The target was the bacterial small ribosomal subunit protein uS8.

Target sequence: MVNHSVSDFIIRIKNAAKARRREIKIPYTRIGRDIAKVLYGEGFLEEVREEKSGNNKVLSIKLKYKNRVPILTDVQIVSKPSLRIYSSSRNLVANQRKGMYTIILSTNKGIMTGNDAQKKKVGGEALFKIW

Starting nanobody, numbered sequentially along the chain: QVQLVESGGGLVQAGDSLRVSCAGSGFLFDFFRVGWFRQAPGKEREFVASIDDSGSTYYADSVRGRFTISRDNAESMMYLQMNSLKPEDTAVYYCAAANPNPPDPTSPSSYAYWGQGTQVTVSS

This is the structural model for those sequences.
């Protein structure tokens, strides 16, 4: 089961993309920052900054666009409780490439894509798919 | 405003060591691949070394075994330790930053942000 903080974070980004917003601000969490780092490296985000909003810290996130269309098309929360993806699964890599989506995992070495987990030979809990 | 500022360049003798530093500001330093390029007079800018966001390092063949790249994400710093320096290492050394997984991490076109450069001169 994806925890509330992860689903809240990624749904805010999904909704911003659907609304064609260029920038949003989300309350800071460490897991949100870690997710934003992965999304930035995968080319979904143009910029990520940390800002103060009064006494509170926020993540300021700019969505990446190509030809006035957001690179981020959609997000699918992984709804099965305790879904675990093993780094040795050939089907993980093949299915990701065929579906043209990126799977995001929580592993003992941090938040990463399914491809990175395979390279680092770690497994983890699936959080969401993004494309 | 993104800034990359090099320091530590200077004049040294062949065989000496020198360490150059790069301070990053205005961005989340740990999100980026960072690297060193150099440009000698009359030559094109060439790749020296890079270090990705996870700490994996890459070196040009001409410097492997002599140069060591490192980063300190807590201080937003990158370093290049240059040992056994040769006159052909004489160049302006540039700090650069890119997305962590560029198509070609050895190409200058993969890097979006650049410093002003620091001169390293190795006399014989």
């Amino acid at each position: 089961m994806v925890n509330h903080s992860v689903s809240d974070f990624i749904i805010r980004i999904k909704n911003a993309a659907k609304a064609r917003r260029r920038e949003i601000k989300i309350p800071y969490t460490r897991i949100g920052r870690d997710i934003a780092k992965v999304l930035y490296g995968e080319g979904f985000l143009e910029e990520v900054r940390e800002e103060k909003s009064g006494n509170n810290k926020v993540l300021s996130i700019k969505l990446k666009y190509k030809n006035r269309v957001p690179i981020l098309t959609d997000v699918q929360i992984v709804s099965k409780p305790s879904l675990r993806i093993y780094s040795s699964s050939r089907n993980l890599v093949a299915n990701q490439r065929k579906g043209m989506y990126t799977i995001i995992l929580s592993t003992n070495k941090g938040i990463m894509t399914g491809n990175d987990a395979q390279k680092k030979k770690v497994g983890g809990e699936a959080l969401f798919k993004i494309w | 405003q993104v800034q990359l500022v090099e320091s530590g360049g200077g004049l040294v003798q062949a065989g000496d060591s020198l360490r150059v530093s790069c301070a990053g500001s205005g961005f989340l330093f740990d999100f980026f691949r960072v690297g060193w390029f150099r440009q000698a007079p009359g030559k094109e800018r060439e790749f020296v070394a890079s270090i990705d966001d996870s700490g994996s390092t890459y070196y040009a063949d001409s410097v492997r075994g002599r140069f060591t790249i490192s980063r300190d994400n807590a201080e937003s710093m990158m370093y290049l330790q240059m040992n056994s320096l040769k006159p052909e290492d004489t160049a302006v050394y540039y700090c650069a930053a890119a997305n962590p997984n560029p198509p070609d991490p050895t190409s200058p076109s993969s890097y979006a942000y650049w410093g002003q450069g620091t001169q390293v001169t190795v006399s014989s």

Every structure here was computed, and every verdict on binding came from assessing those predicted interfaces rather than from a measurement.

The first round made the change A112K in the nanobody's CDR3, where the alanine had no steady contact with the target. The interface was predicted to become stronger, and this design became the template, the best so far and the base for the next change. The lysine only grazed the target's Y40, while the binder's D53 lost its salt bridge to the target's K37. Those contacts did not explain the gain.

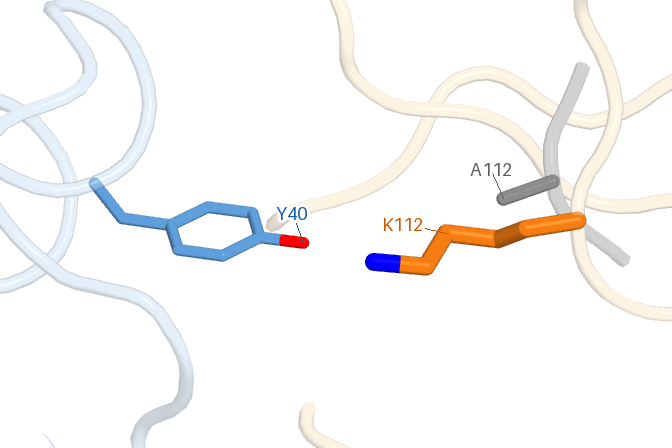
A112K near the target's Y40, with the old side chain in gray, the new one in orange and the target in blue. Here and below, any dashes link polar atoms that lie close in one sampled model; a bond that most other predictions lack is treated as absent in the text.

Next came F32H in CDR1, where the phenylalanine packed against the target's Y40. The change was predicted to help binding and was kept. Histidine preserved the packing and added a hydrogen bond to Y40, probably because its ring offers polar nitrogens as well as a flat face. Elsewhere, the binder's F31 reached the target's R33, its N101 hydrogen-bonded to the backbone of the target's G41, and its K112 hydrogen-bonded to Y40.

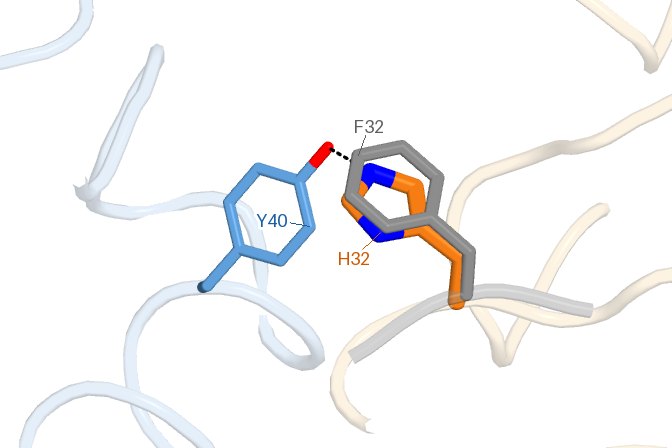
F32H and the target's Y40.

Round three paired P100Y with P102V in CDR3. P100 had rested on the target's helix at Y40 and G41, while P102 made no steady contact. Predicted affinity improved over the template, and both changes were carried forward. Y100 packed against the target's K37, Y40 and G41 and hydrogen-bonded to the K37 backbone, whereas V102 stayed off the target. The binder's D53 regained its salt bridge, N101 settled against G41, and K112 hydrogen-bonded to the backbone of the target's E46. The tyrosine's reach offered a plausible explanation, but replacing prolines can also reshape a loop, so this round could credit neither change alone.

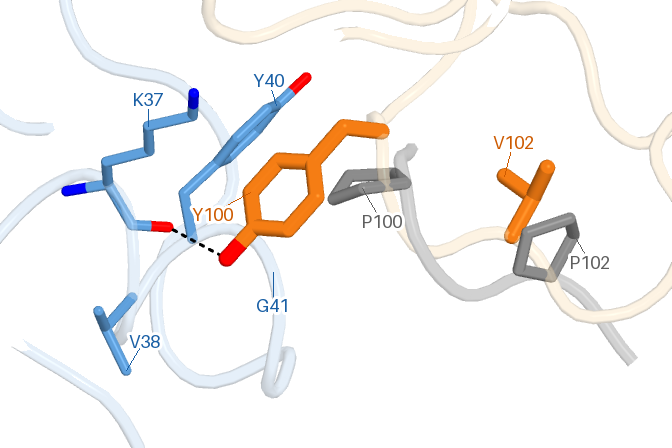
P100Y and P102V with the target's K37, V38, Y40 and G41.

Round four tried F31Y in CDR1. The phenylalanine lay against the target's R33, A36, K37 and Y40 on the helix and V48 on the neighboring strand. The change left the modelled hold on the target far looser, and it was dropped. The prediction gave no reliable placement for the binder, so there were no new contacts to read. Tyrosine adds only a hydroxyl, which suggested a snug, largely nonpolar site with little tolerance for an extra polar group.

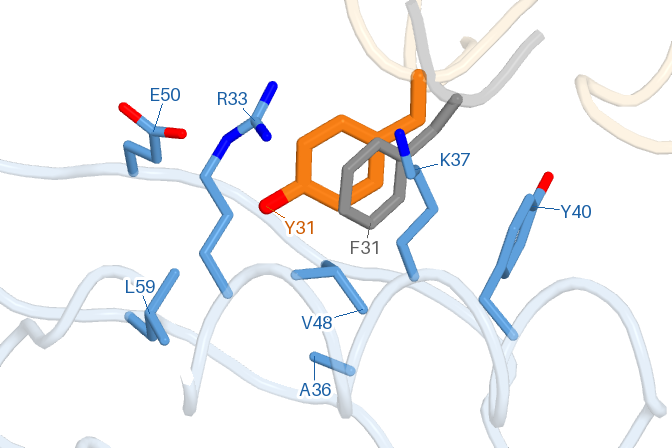
F31Y among the target's R33, A36, K37, Y40, V48, E50 and L59.

Y113W followed in CDR3, replacing a tyrosine that hydrogen-bonded to the target's E47. In silico, affinity was essentially unaltered, and the template kept Y113. Tryptophan made no steady contact, and the salt bridges that the binder's K112 had by then formed with the target's E46 and E47 disappeared too. These polar links looked dispensable, perhaps because water competes well for such groups.

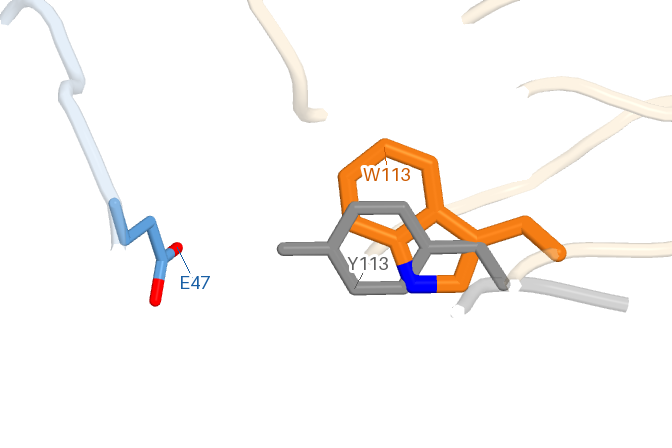
Y113W and the target's E47.

Round six made L28I in CDR1, where leucine lay along the target's strand at V48, R49 and E50. The predicted interface came out neither stronger nor weaker, so L28 stayed. Isoleucine covered the same residues. The two side chains share a size and a hydrophobic character, and this surface seemed indifferent to where the branch sat.

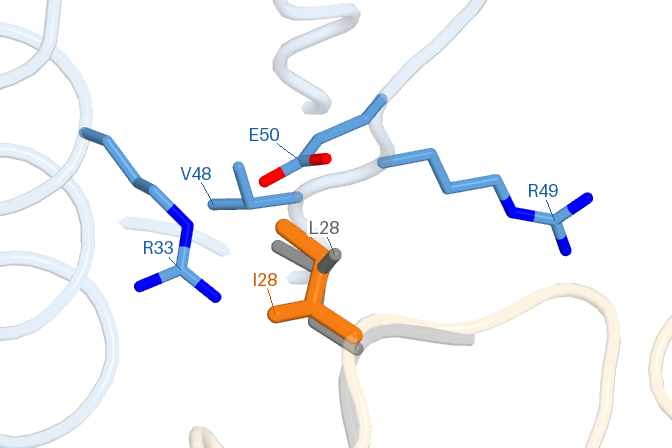
L28I with the target's R33, V48, R49 and E50.

Nearby in CDR1, G26Q replaced a glycine that only brushed the target's R49. This was predicted to hinder binding severely and was discarded. The variant could not be positioned on the target with confidence. So faint an original contact hardly accounted for that, but glycine permits backbone angles that other residues resist, and the loop may have needed them to present L28 and F31.

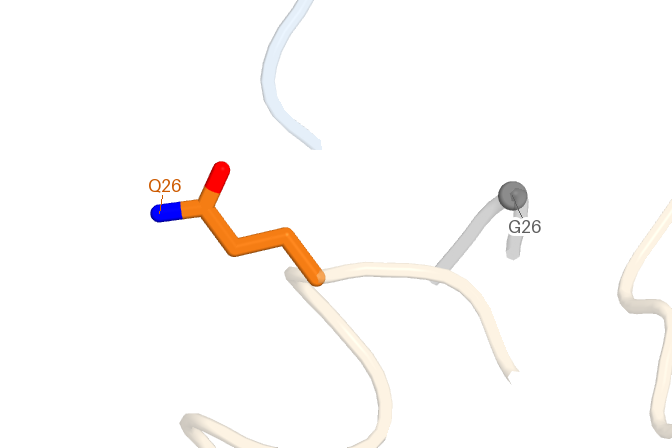
G26Q laid onto the earlier design's pose, with no target residue close enough to be drawn.

Round eight combined H32F and Y100P, restoring the starting residues at both positions. H32 had packed against and hydrogen-bonded to the target's Y40, and Y100 had spanned K37, Y40 and G41 while bonding to the K37 backbone. Computed affinity declined steeply from the template, which stayed in place. F32 and P100 merely packed on Y40. The binder's F31 lost the target's R33, D30 took over the K37 salt bridge from D53, and N99 traded its hydrogen bond to the Y40 backbone for one to the side chain. The loss could not be divided between the changes, but V102 was still present and apparently could not sustain the earlier gains.

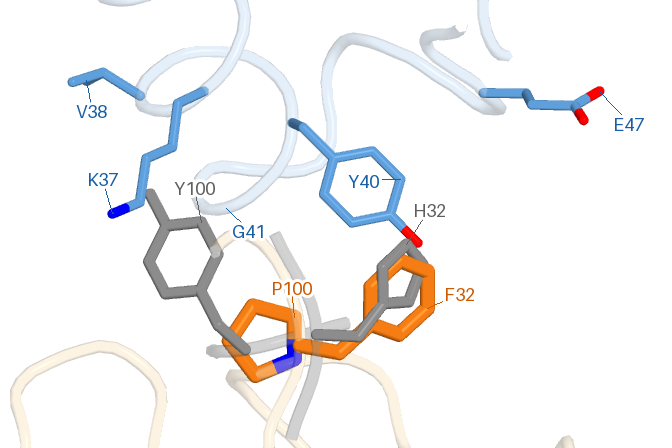
H32F and Y100P with the target's K37, V38, Y40, G41 and E47.

Then came N101T in CDR3, where asparagine packed against the target's G41 and hydrogen-bonded to its backbone. The modelled grip remained much as it was, and the template retained N101. Threonine reproduced the packing and the bond. Glycine leaves its backbone accessible, and either small polar side chain seemed able to use that opening.

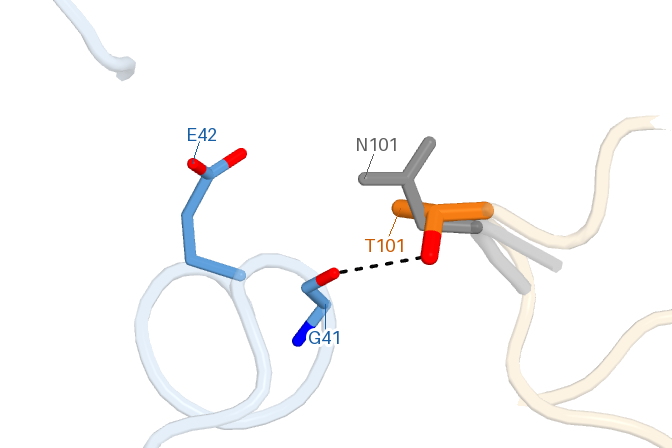
N101T with the target's G41 and E42.

Round ten moved to CDR2 with D53V, replacing the aspartate that formed a salt bridge with the target's K37. The change was expected to lower affinity and was not adopted. Valine barely reached K37. The binder's N101 gained a hydrogen bond to the target's E42, but Y100 came off Y40, and K112 and Y113 both lost E47. Removing the negative charge opposite the lysine probably cost both a direct attraction and some of the binder's positioning.

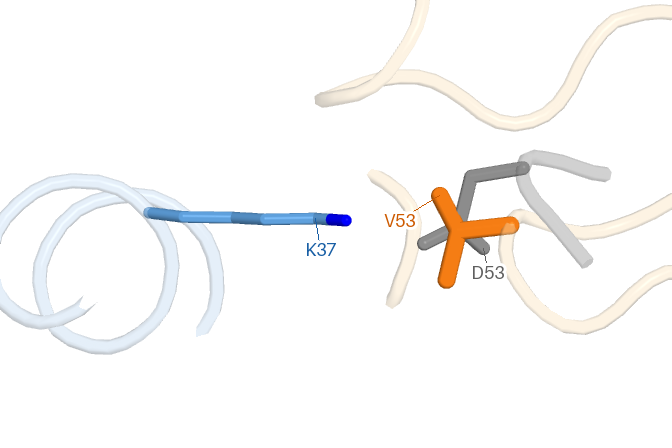
D53V and the target's K37.

D53G removed the side chain of that same K37 partner altogether. The interface was predicted to weaken, so D53 remained. Glycine had no steady contact, and although the binder's D30 picked up a salt bridge to K37, Y100 lost its packing on Y40 and K112 lost its bonds to Y40 and E47. Since glycine adds no bulk, the missing carboxylate was a likelier common cause than crowding.

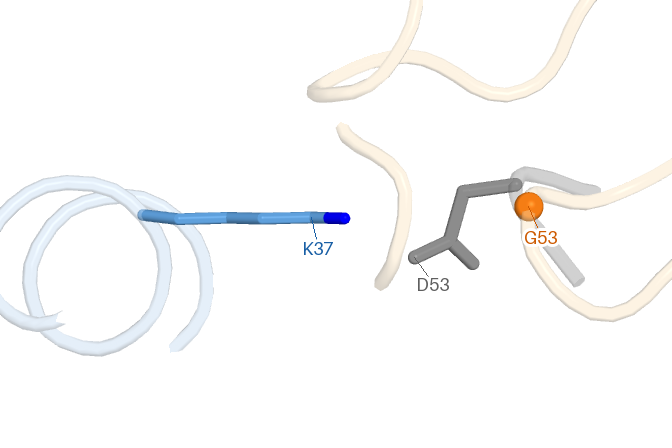
D53G and the target's K37.

Round twelve tested Y100I by itself. The tyrosine had covered the target's K37, Y40 and G41 and hydrogen-bonded to the K37 backbone. The change was predicted to hinder binding and was set aside. Isoleucine packed only against K37, and the binder's K112 and Y113 lost their links to the target's E47. Hydrophobicity alone seemed insufficient here, since isoleucine, like proline, lacks tyrosine's broad ring and hydroxyl.

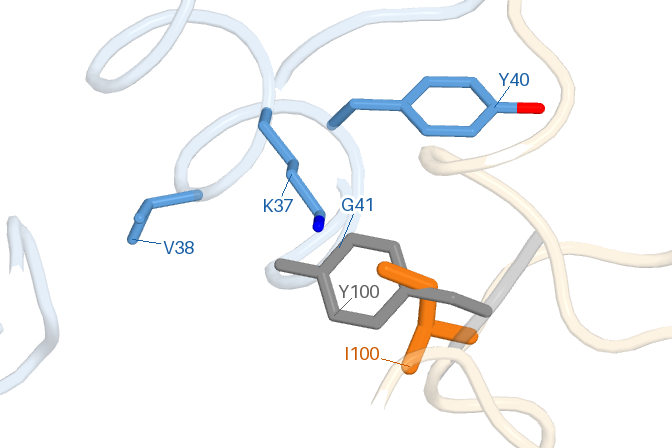
Y100I with the target's K37, V38, Y40 and G41.

F31M returned to the CDR1 phenylalanine lodged among the target's R33, A36, K37, Y40 and V48. Predicted affinity fell far below the template's, and F31 was retained. As with tyrosine, no trustworthy pose emerged. Methionine is hydrophobic but flexible and has no ring, so together these results suggested that the site needed both the shape and the nonpolar character of phenylalanine.

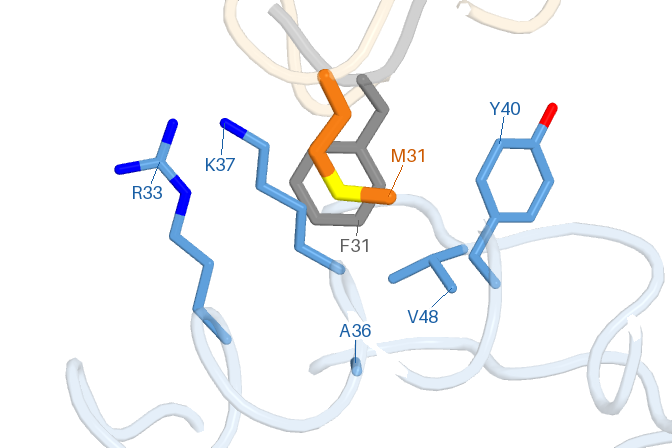
F31M among the target's R33, A36, K37, Y40 and V48.

Round fourteen tried D53I, again replacing the charge paired with the target's K37. The computed hold became much looser, and the template stood. Isoleucine only skimmed the target's G41. The binder's D30 bridged to K37, but Y100 lost its packing and hydrogen bond there, and K112 let go of the E46 backbone. Charge loss fit every substitution at this position, and the disruption of Y100's contact with K37 may have made this one costlier.

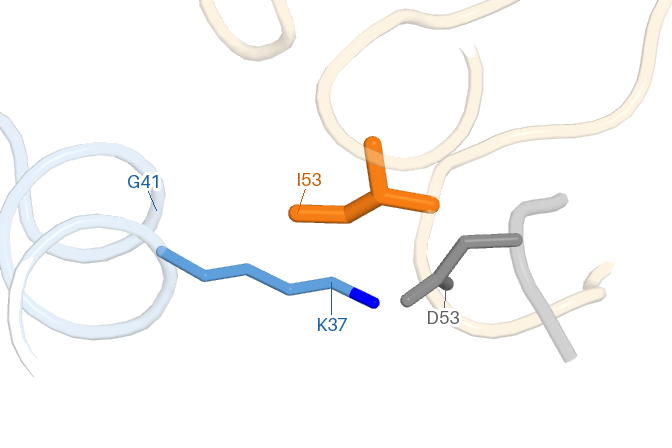
D53I with the target's K37 and G41.

Round fifteen made T57A in CDR2, at a threonine with no steady target contact. In silico, affinity stayed about level, and T57 was kept. Alanine also stayed clear of the target, as would be expected for a position outside the interface.

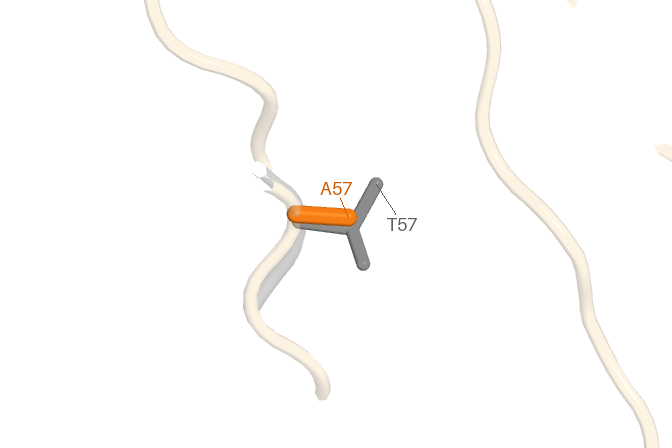
T57A, with no target residue close enough to be drawn.

The best design overall was the template from round three, carrying F32H, P100Y, P102V and A112K. Its interface was modelled with confidence, and it was predicted to bind far better than the starting nanobody.

Final sequence: QVQLVESGGGLVQAGDSLRVSCAGSGFLFDFHRVGWFRQAPGKEREFVASIDDSGSTYYADSVRGRFTISRDNAESMMYLQMNSLKPEDTAVYYCAAANYNVPDPTSPSSYKYWGQGTQVTVSS

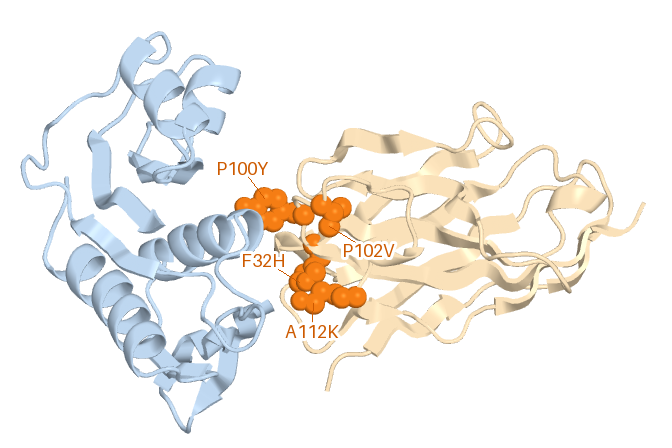
The whole final complex, with the target in pale blue, the binder in pale orange and the side chains that differ from the start as orange spheres.

Against this target, the predictions favored a binder that gripped the helix around K37, Y40 and G41 and extended onto the adjacent strand. That meant phenylalanine at binder position 31 between helix and strand, a hydrogen-bonding ring such as histidine at 32 against Y40, tyrosine at 100 reaching the K37 backbone, and a negative charge at 53 facing K37. Lysine was preferred over alanine at 112, though its salt bridges appeared expendable. There was latitude for either branched hydrophobic residue tried at 28 and either small polar one at 101, and positions 57 and 113 tolerated their changes. The things to avoid, by these predictions, were even modest departures from F31, an uncharged residue at 53, an aliphatic replacement for Y100, and giving up G26 for a larger residue such as glutamine.